Student: The target is a DUF2931 family protein from Xanthomonadales: MKKNGTLLLMVGLLAACATGTAKAKLPYDAWYLGFFAPPHMDVWVETADVEDINGVIAIRAGGGATSVARSGDPRGWPGNPVGGGREVRGTDLPKRIYVRRQSLVEPQTYRVTLEIPQRARDLMLSKVASDRVPDQLHYRNLLIVGLAPGGVAKAWVRSQSNQPIEVLCQQAEIEPKGPSQGLMGGRYAYSLKQLEPSTQEYVSKKKIPYESWKCPVTVDR

The starting design is a 63-residue minibinder: MLTKEEKVQEKVREFLKKKGVEKKFIIMDFEPPEFPASELLGVPDEEFNKAYDEIYKEVFGEE

Structure prediction before any mutation:
């Protein structure tokens, strides 16, 4: 019965997907793509480009400075990540997200294509009760990406008020053309001198704690 | 009547079509002039960046 019951449900779903549901809209008109960086570890996002599950590309879905906290301990990831970001409209849920960004304190320009797992998309279609108003249900339609020195990118799915759920961690590669891919005459190639005095002092006195953000390694059996 | 944003999007679509790219896209932000990752679109970065810069200047340049 269990496996046979599952197969019967799948037949019903396949019929719905084969006809009108191929044009089904998301249960919301937009989802949210946000970025943040660890304290002092300021980042400038040059672009974030989203490919959705249908192959539609949202160009420049992100950009700008992403340090949310100006002071504090940069080590590790916060328990409740939040970040500045933008609504993504006119597309379905993300399949891949390209991010190119300057890590301002190293400095180094990184690029990565985040491979959004199906689990993240499933979570983004789920609802959770609001912590503040328990009879209100909110979709987990926020995808928050943390960008750390060494090129680490980590992502969480969350609702407005609920605890985030980690969904990926990836290592970016160095962008060999540097800031703005060597374009714009250096106009957007930022330097340490432009950072807040407290961040300049932190970097002058402390080593960047690269090991504190590393993605888990795949251990051979 | 097309807005400047709609004109840029139309001209970028025409450029991509000439390159054999049929992907649908939406430009979420026309400012600042940072360049997107054209590999998601299926075109080499230098070709796309040059085309986009020319299109942007044509539409948003001095009027």
């Amino acid at each position: 019965m269990k496996k046979n019951g599952t197969l019967l449900l799948m037949v019903g779903l396949l019929a719905a997907c084969a006809t009108g549901t191929a044009k089904a809209k998301l249960p919301y008109d937009a989802w949210y793509l946000g970025f943040f960086a660890p304290p002092h570890m300021d980042v400038w996002v040059e672009t974030a480009d989203v490919e959705d599950i249908n192959g539609v590309i949202a160009i420049r879905a992100g950009g700008g400075a992403t340090s949310v906290a100006r002071s504090g301990d940069p080590r590790g990831w916060p328990g409740n990540p939040v970040g500045g970001g933008r609504e993504v409209r006119g597309t379905d849920l993300p399949k891949r997200i390209y991010v190119r960004r300057q890590s301002l304190v190293e400095p180094q320009t990184y690029r990565v294509t985040l491979e959004i797992p199906q689990r993240a998309r499933d979570l983004m279609l789920s609802k959770v009760a609001s912590d503040r108003v328990p009879d209100q249900l909110h979709y987990r339609n926020l995808l928050i990406v943390g960008l750390a020195p060494g090129g680490v990118a980590k992502a969480w799915v969350r609702s407005q008020s609920n605890q985030p759920i980690e969904v990926l961690c990836q290592q970016a590669e160095i962008e060999p053309k540097g800031p703005s891919q060597g374009l714009m005459g250096g106009r957007y190639a930022y330097s340490l001198k432009q950072l807040e005095p407290s961040t300049q002092e932190y970097v002058s006195k402390k080593k960047i704690p690269y090991e504190s953000w590393k993605c888990p390694v795949t251990v051979d059996r | 009547m097309l807005t400047k944003e709609e004109k840029v999007q139309e001209k970028v679509r025409e450029f991509l079509k000439k390159k054999g790219v049929e992907k649908k896209f939406i430009i979420m932000d026309f400012e600042p002039p940072e360049f997107p990752a054209s590999e998601l679109l299926g075109v080499p970065d230098e070709e796309f960046n040059k085309a986009y810069d020319e299109i942007y200047k044509e539409v948003f340049g001095e009027e």

How does it sit?

Tutor: All the structures and binding effects we discuss are computed predictions, not measurements. Binder residues 24 to 28 run alongside a target strand, making backbone hydrogen bonds with its Ile57 and Ile59. The binder's Phe25, Ile27, Leu40 and Leu41 cover those isoleucines, while the loop around its Glu34 reaches the target's Arg60, Arg100 and Ser180.

Student: Take the binder edits Lys24Tyr and Ile26Phe. Lys24 rests on the target's Val56, and Ile26 on its Gly90. Is this variant a poorer binder than the start?

Tutor: Yes, it is predicted to be poorer. Both keep their backbone bonds, and Phe26 also reaches the target's Val56, Ala58 and Thr91. However, the binder's Met28 stops packing on Ile59 and Arg60, so the added bulk may disturb the neighbouring fit.

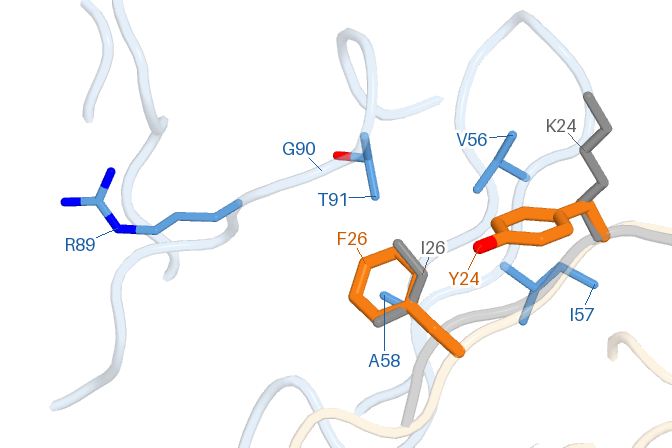
Ile26Phe and Lys24Tyr near the target's Val56, Ala58 and Gly90, with old side chains gray, new ones orange and target residues blue. Throughout, dashed lines are the polar contacts of just the one model drawn; the text goes by what most predictions agree on, which may be fewer bonds.

Student: Ile27 lies on the target's Ile59, and Leu40 on its Asp49, Ile57 and Tyr98. Would Ile27Val with Leu40Ile leave binding unaffected?

Tutor: No, predicted binding drops sharply. Val27 hardly reaches Ile59, and Ile40 loses Ile57 and Tyr98. Shortening one side chain and moving the other's branch toward the backbone probably leaves this hydrophobic patch poorly covered.

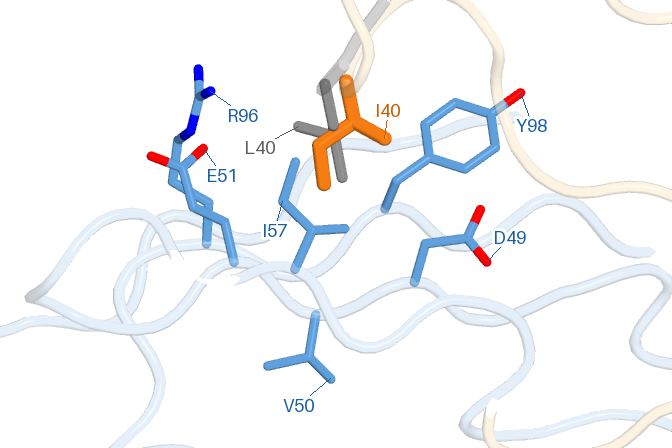
Leu40Ile beside the target's Asp49, Ile57 and Tyr98.

Student: Met28 packs against target residues 58 to 61 and Val88, Glu39 has no lasting contact, and Leu40 sits as before. With Met28Gln, Glu39Val and Leu40Phe, should we expect improvement?

Tutor: Yes, improvement is expected, and this becomes the best design so far. Gln28 adds a hydrogen bond to the backbone of the target's Arg89, and Val39 meets its Tyr98. Phe40 keeps leucine's partners and extends to Val50, Glu51, Arg96 and Thr113. The new bond and the broader ring could both help.

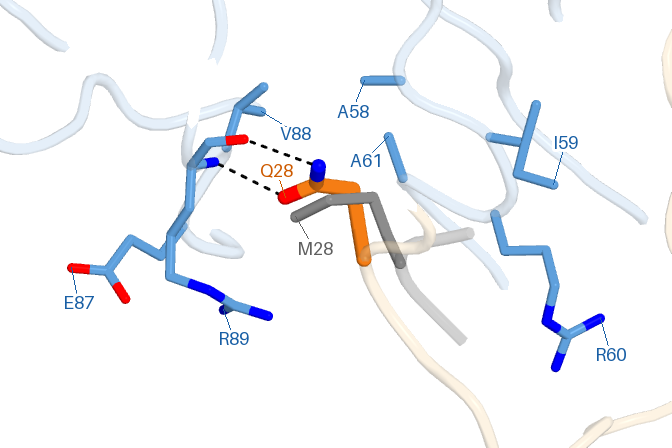
Met28Gln among the target's Ala58, Arg60, Val88 and Arg89.

Student: Glu31's backbone bonds to the target's Arg60, and Ala37 now only grazes the area around its Thr47 and Arg100. How do Glu31Trp and Ala37Tyr affect the favourability of binding?

Tutor: It is essentially unaffected in the prediction, so neither is kept. Tyr37 packs on Thr47 and Arg100, while Trp31 makes little contact and the binder's Pro32 takes over the Arg60 bond. Extra aromatic surface seems to offer little here.

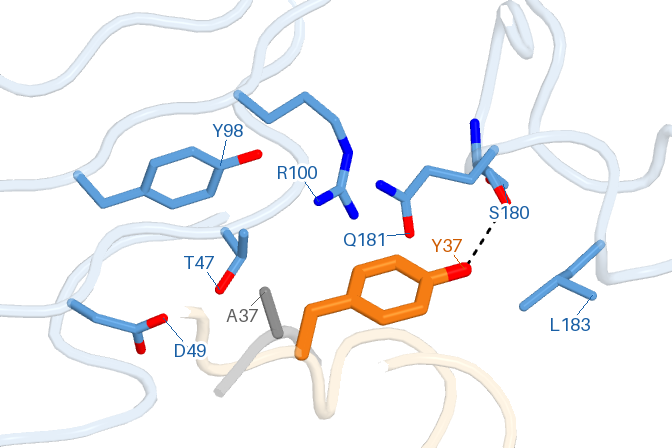
Ala37Tyr near the target's Thr47, Tyr98 and Arg100.

Student: Pro33 skims the target's Arg60 and Tyr188, and Pro36 rests on Arg60. Would Pro33Gly with Pro36Asp loosen the hold?

Tutor: No, the predicted hold tightens, making this the best design so far. Asp36 forms a salt bridge with the target's Arg100 and a hydrogen bond with its Tyr98, both natural partners for a carboxylate. Gly33 contributes little contact, though removing the prolines may let the loop settle differently.

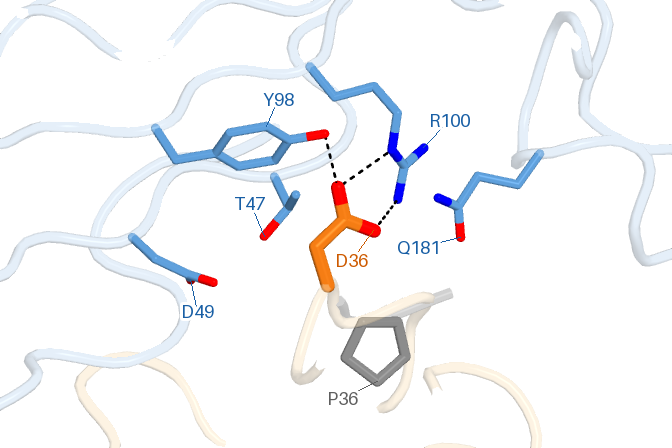
Pro36Asp near the target's Tyr98 and Arg100, with the old binder laid onto the new pose.

Student: Asp36 has those partners, and Phe40 spans the target's sheet from Ile57 to Arg96. Does Asp36Tyr with Phe40Leu make a better binder than the best design so far?

Tutor: No, a poorer one is predicted. Tyr36 turns to the target's Arg60, giving up Arg100 and Tyr98, and Leu40 no longer reaches Arg96. The lost charge pair, the smaller side chain or both could be responsible.

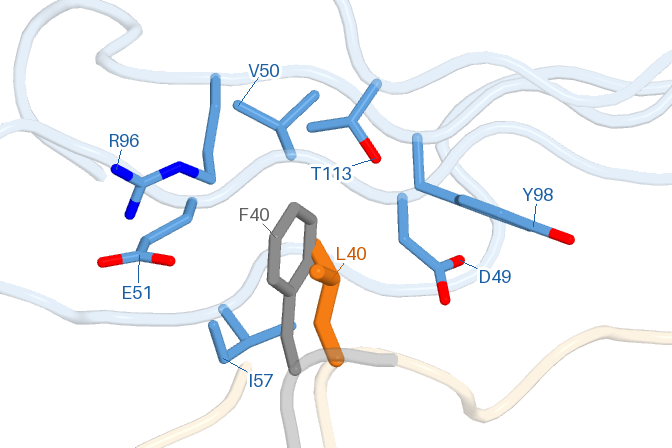
Phe40Leu facing the target's Asp49, Ile57, Arg96 and Tyr98.

Student: Lys24 touches the target's Val56 and pairs with the backbone of its Ile57, while Pro32 brushes Arg60. Is the Lys24Val, Pro32Gln variant poorer?

Tutor: Yes, much poorer by prediction. The binder shifts: Val24 moves onto Ile57 and Ile59, and Phe25 leaves them to bond with the Ile57 backbone in place of Ile26. Gln32 only grazes the target's Tyr188. The strand appears to slip out of register, which probably explains the loss.

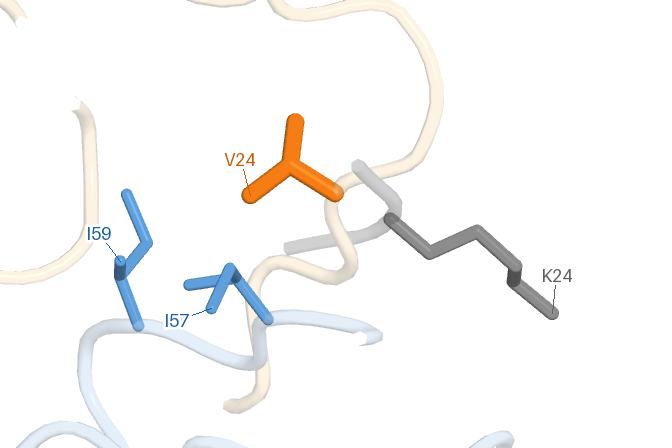
Lys24Val by the target's Ile57 and Ile59, with the old binder laid onto the new pose.

Student: Phe25 covers the target's Ile57 and Ile59, and Asp29 touches its Arg60 and forms a salt bridge with Arg86. Would binding be unchanged by Phe25Trp and Asp29Lys?

Tutor: No, a large drop is predicted. Trp25 still covers both isoleucines, but Lys29 loses the salt bridge, and the binder's Gln28 loses packing on Ala58, Ile59 and Arg60. A positive charge near arginines is a likely problem, though the larger ring may share the blame.

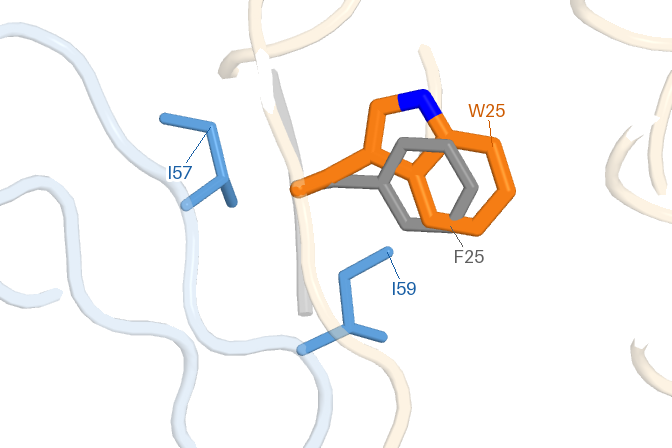
Phe25Trp against the target's Ile57 and Ile59.

Student: Glu31 bonds to the target's Arg60 through its backbone, Gly33 skims it, and Phe35 packs on it and Ile59. Should Glu31Gln, Gly33Glu and Phe35Asp improve things?

Tutor: No, expect a steep decline. Gln31 keeps the bond, and Glu33 makes only glancing contacts. Asp35 leaves Ile59 and pairs with the target's Arg100, but also sits near its negative Glu46, while the binder's Glu34 loses contacts with Arg100 and Ser180. The added acids may be competing for an already occupied site.

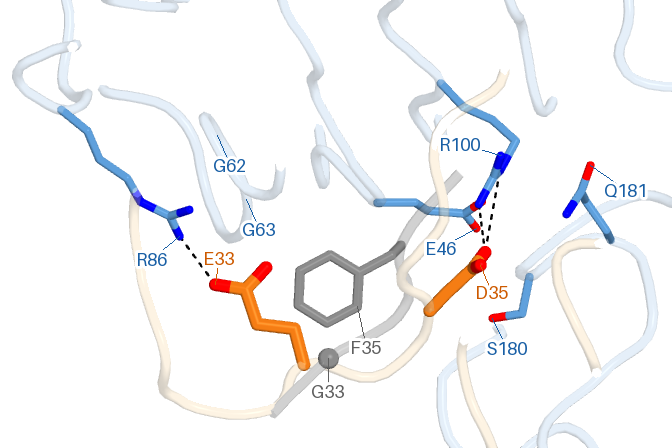
Phe35Asp and Gly33Glu near the target's Glu46, Arg86 and Arg100, with the old binder laid onto the new pose.

Student: Phe25 lies on the target's isoleucines, Gln28 bonds to its Arg89, and Gly33 is near its Arg60. What do Phe25Tyr, Gln28Leu and Gly33Ser do to the favourability of binding?

Tutor: It goes down in the prediction. Tyr25 keeps the packing and Ser33 gains a hydrogen bond to Arg60. Leu28, however, loses Arg89 and its packing on Ile59 and Arg60. That suggests glutamine's reach and polar tip matter, although the edit is not tested alone.

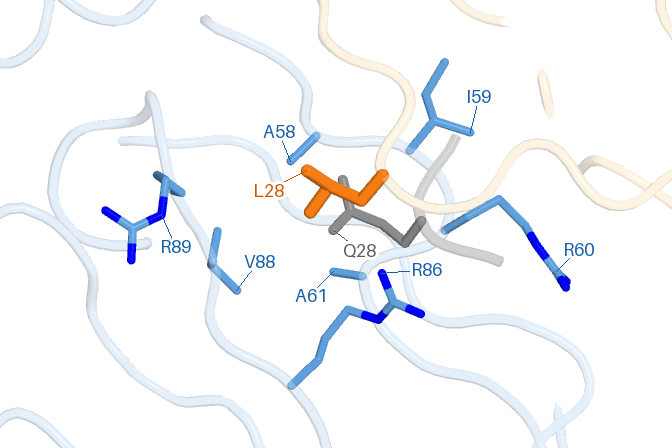
Gln28Leu among the target's Ala58, Ala61, Val88 and Arg89.

Student: Ile26 pairs with the target's strand and touches its Gly90, and Leu41 covers Ile57 and Ile59. Would Ile26Val with Leu41Phe loosen the hold?

Tutor: No, it is predicted to tighten, and this is now the best design so far. Both residues keep the same partners, so their contacts don't explain the gain. Elsewhere, the binder's Lys23 gains a salt bridge with the target's Glu51 and packs on Ile57, perhaps reflecting a subtly better fit.

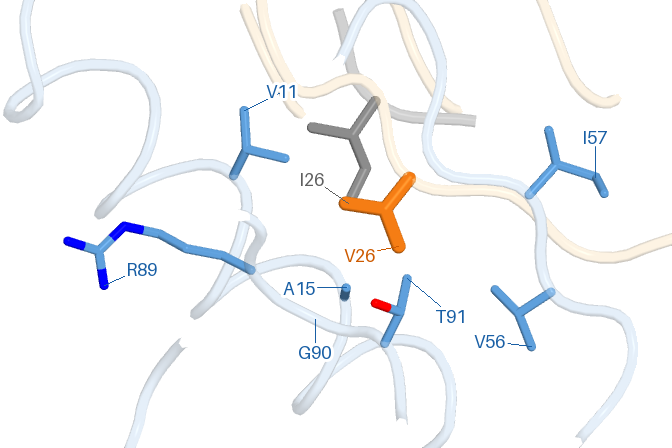
Ile26Val near the target's Val56, Ile57 and Gly90.

Student: Phe30 hardly touches the target's Arg60, and Glu31 bonds to it through the backbone. Is the version with Phe30Ile and Glu31Arg better?

Tutor: No, the two are predicted to be on par, so the edits are left behind. Ile30 is just as peripheral, and Arg31 keeps the bond. A backbone contact can survive a side-chain swap, which is probably why the charge reversal is tolerated.

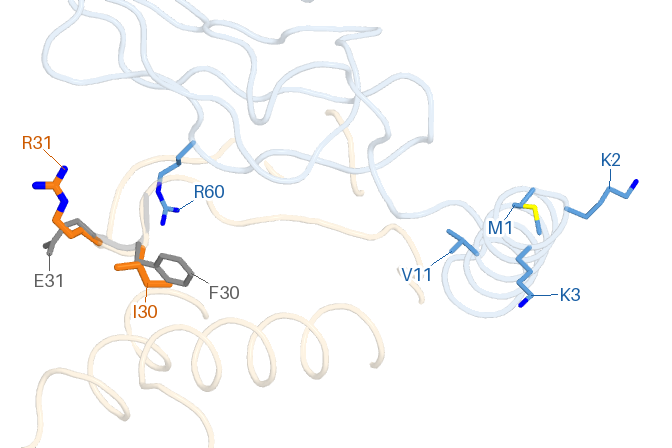
Glu31Arg and Phe30Ile near the target's Arg60.

Student: Phe35 now packs on the target's Asp49, Ile57 and Ile59, and Phe41 on those same isoleucines. Is the Phe35Ile, Phe41Val variant poorer?

Tutor: Yes, the model makes it far poorer. The binder moves, Ile35 ends up on the target's Leu183, and Val41 scarcely reaches the isoleucines. Removing both rings at once probably strips too much cover from that patch.

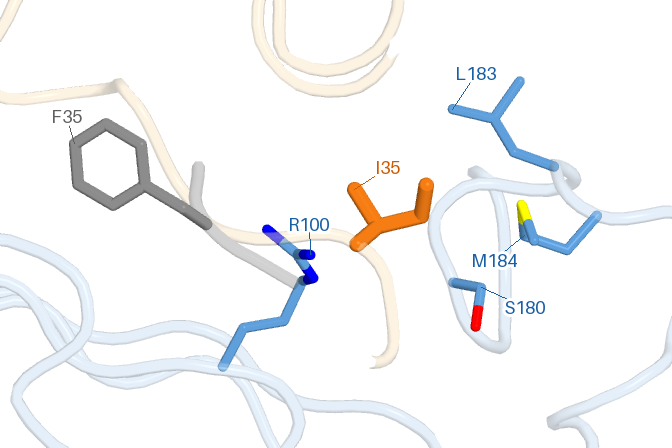
Phe35Ile near the target's Leu183 and Met184, with the old binder laid onto the new pose.

Student: Val39 rests on the target's Tyr98, beside Phe40 on the sheet. Would Val39Arg and Phe40Met leave binding as it is?

Tutor: No, predicted binding falls. Arg39 keeps Tyr98 and adds a salt bridge with the target's Asp49, but Met40 loses Val50, Glu51, Arg96 and Tyr98. The new charge pair apparently cannot replace the ring's broad coverage.

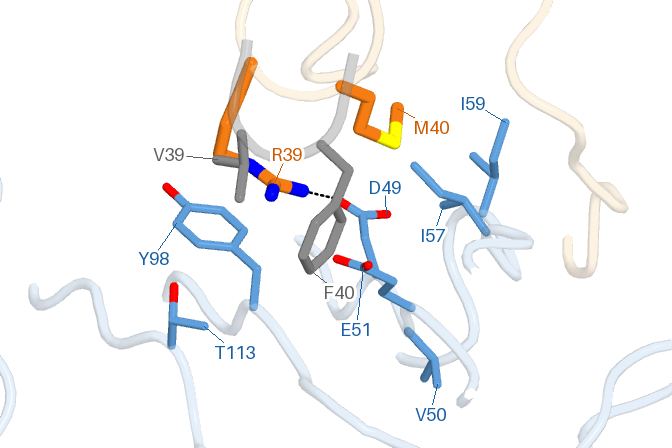
Phe40Met and Val39Arg facing the target's Asp49, Ile57 and Tyr98.

Student: Thr3 and Glu6 make no steady contact with the target. Should we expect improvement from Thr3Tyr and Glu6Leu?

Tutor: No, expect no meaningful change, and neither is kept. The new side chains also find no lasting partner, so their hydrophobic surface presumably goes unused.

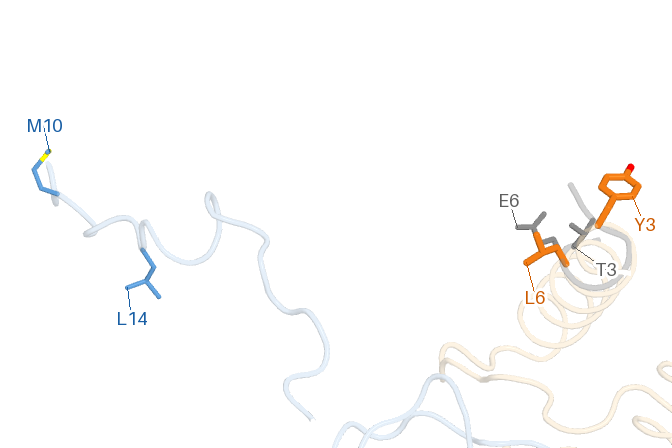
Glu6Leu and Thr3Tyr, shown with the target's Met10 and Leu14.

Student: Glu31 has its backbone bond to the target's Arg60, and Phe35 lies on its Asp49 and isoleucines. How do Glu31Pro and Phe35Thr affect the favourability of binding?

Tutor: It is computed to be about the same, so the best design so far stands. Pro31 keeps the bond. Thr35 still touches Ile59 and hydrogen-bonds to Arg60, while the binder's Phe48 also reaches Ile59. These contacts may compensate, so a ring at 35 appears dispensable, at least with Phe41 present.

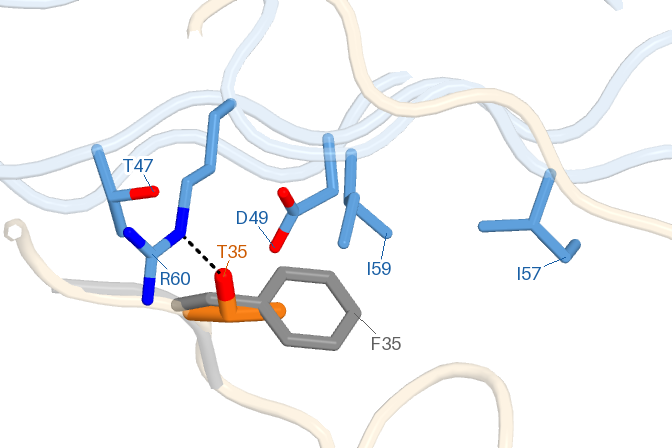
Phe35Thr near the target's Ile59 and Arg60.

Student: Glu34 forms a salt bridge with the target's Arg100 and bonds to its Thr47 and Ser180, despite lying near its Glu46. Val39 touches Tyr98. Would Glu34Arg with Val39Ile loosen the hold?

Tutor: Yes, it loosens in the prediction. Ile39 keeps Tyr98. Arg34 finds the target's Gln181 and Leu183, but puts a positive charge next to Arg100. Turning attraction into repulsion is the likelier cause.

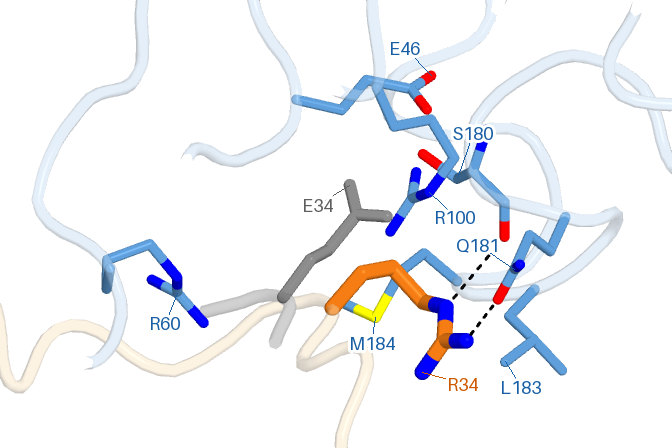
Glu34Arg among the target's Glu46, Arg100, Ser180 and Gln181.

Student: Which design is best overall?

Tutor: The one combining Ile26Val, Met28Gln, Pro33Gly, Pro36Asp, Glu39Val, Leu40Phe and Leu41Phe. It is predicted to bind far better than the start, with a confidently modelled interface.

Its sequence is: MLTKEEKVQEKVREFLKKKGVEKKFVIQDFEPGEFDASVFFGVPDEEFNKAYDEIYKEVFGEE

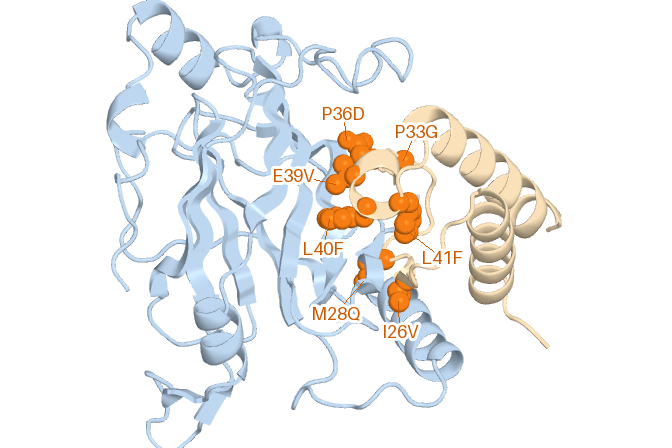
The whole final complex, with the target pale blue, the binder pale orange and side chains that differ from the start as orange spheres.

Student: So what does this target want from a binder?

Tutor: The predictions favor keeping binder residues 24 to 28 in register with the target's Ile57 and Ile59, and covering those side chains with Phe25, Ile27 and Phe41. They favor valine at 26, glutamine at 28 to reach the Arg89 backbone, and a broad ring at 40 with a small hydrophobic neighbour at 39. They also favor well-placed acids: Asp29 for the target's Arg86, and Glu34 and Asp36 for its Arg100.

Positions 3, 6, 30 and 31 look tolerant, and 35 accepts threonine as well as phenylalanine. Most edits come in groups, so individual credit is uncertain. Still, the predictions argue against positive charges at 29 or 34, extra acids at 33 and 35, more bulk at 24 to 26, and shrinking the side chains at 27, 40 or 41.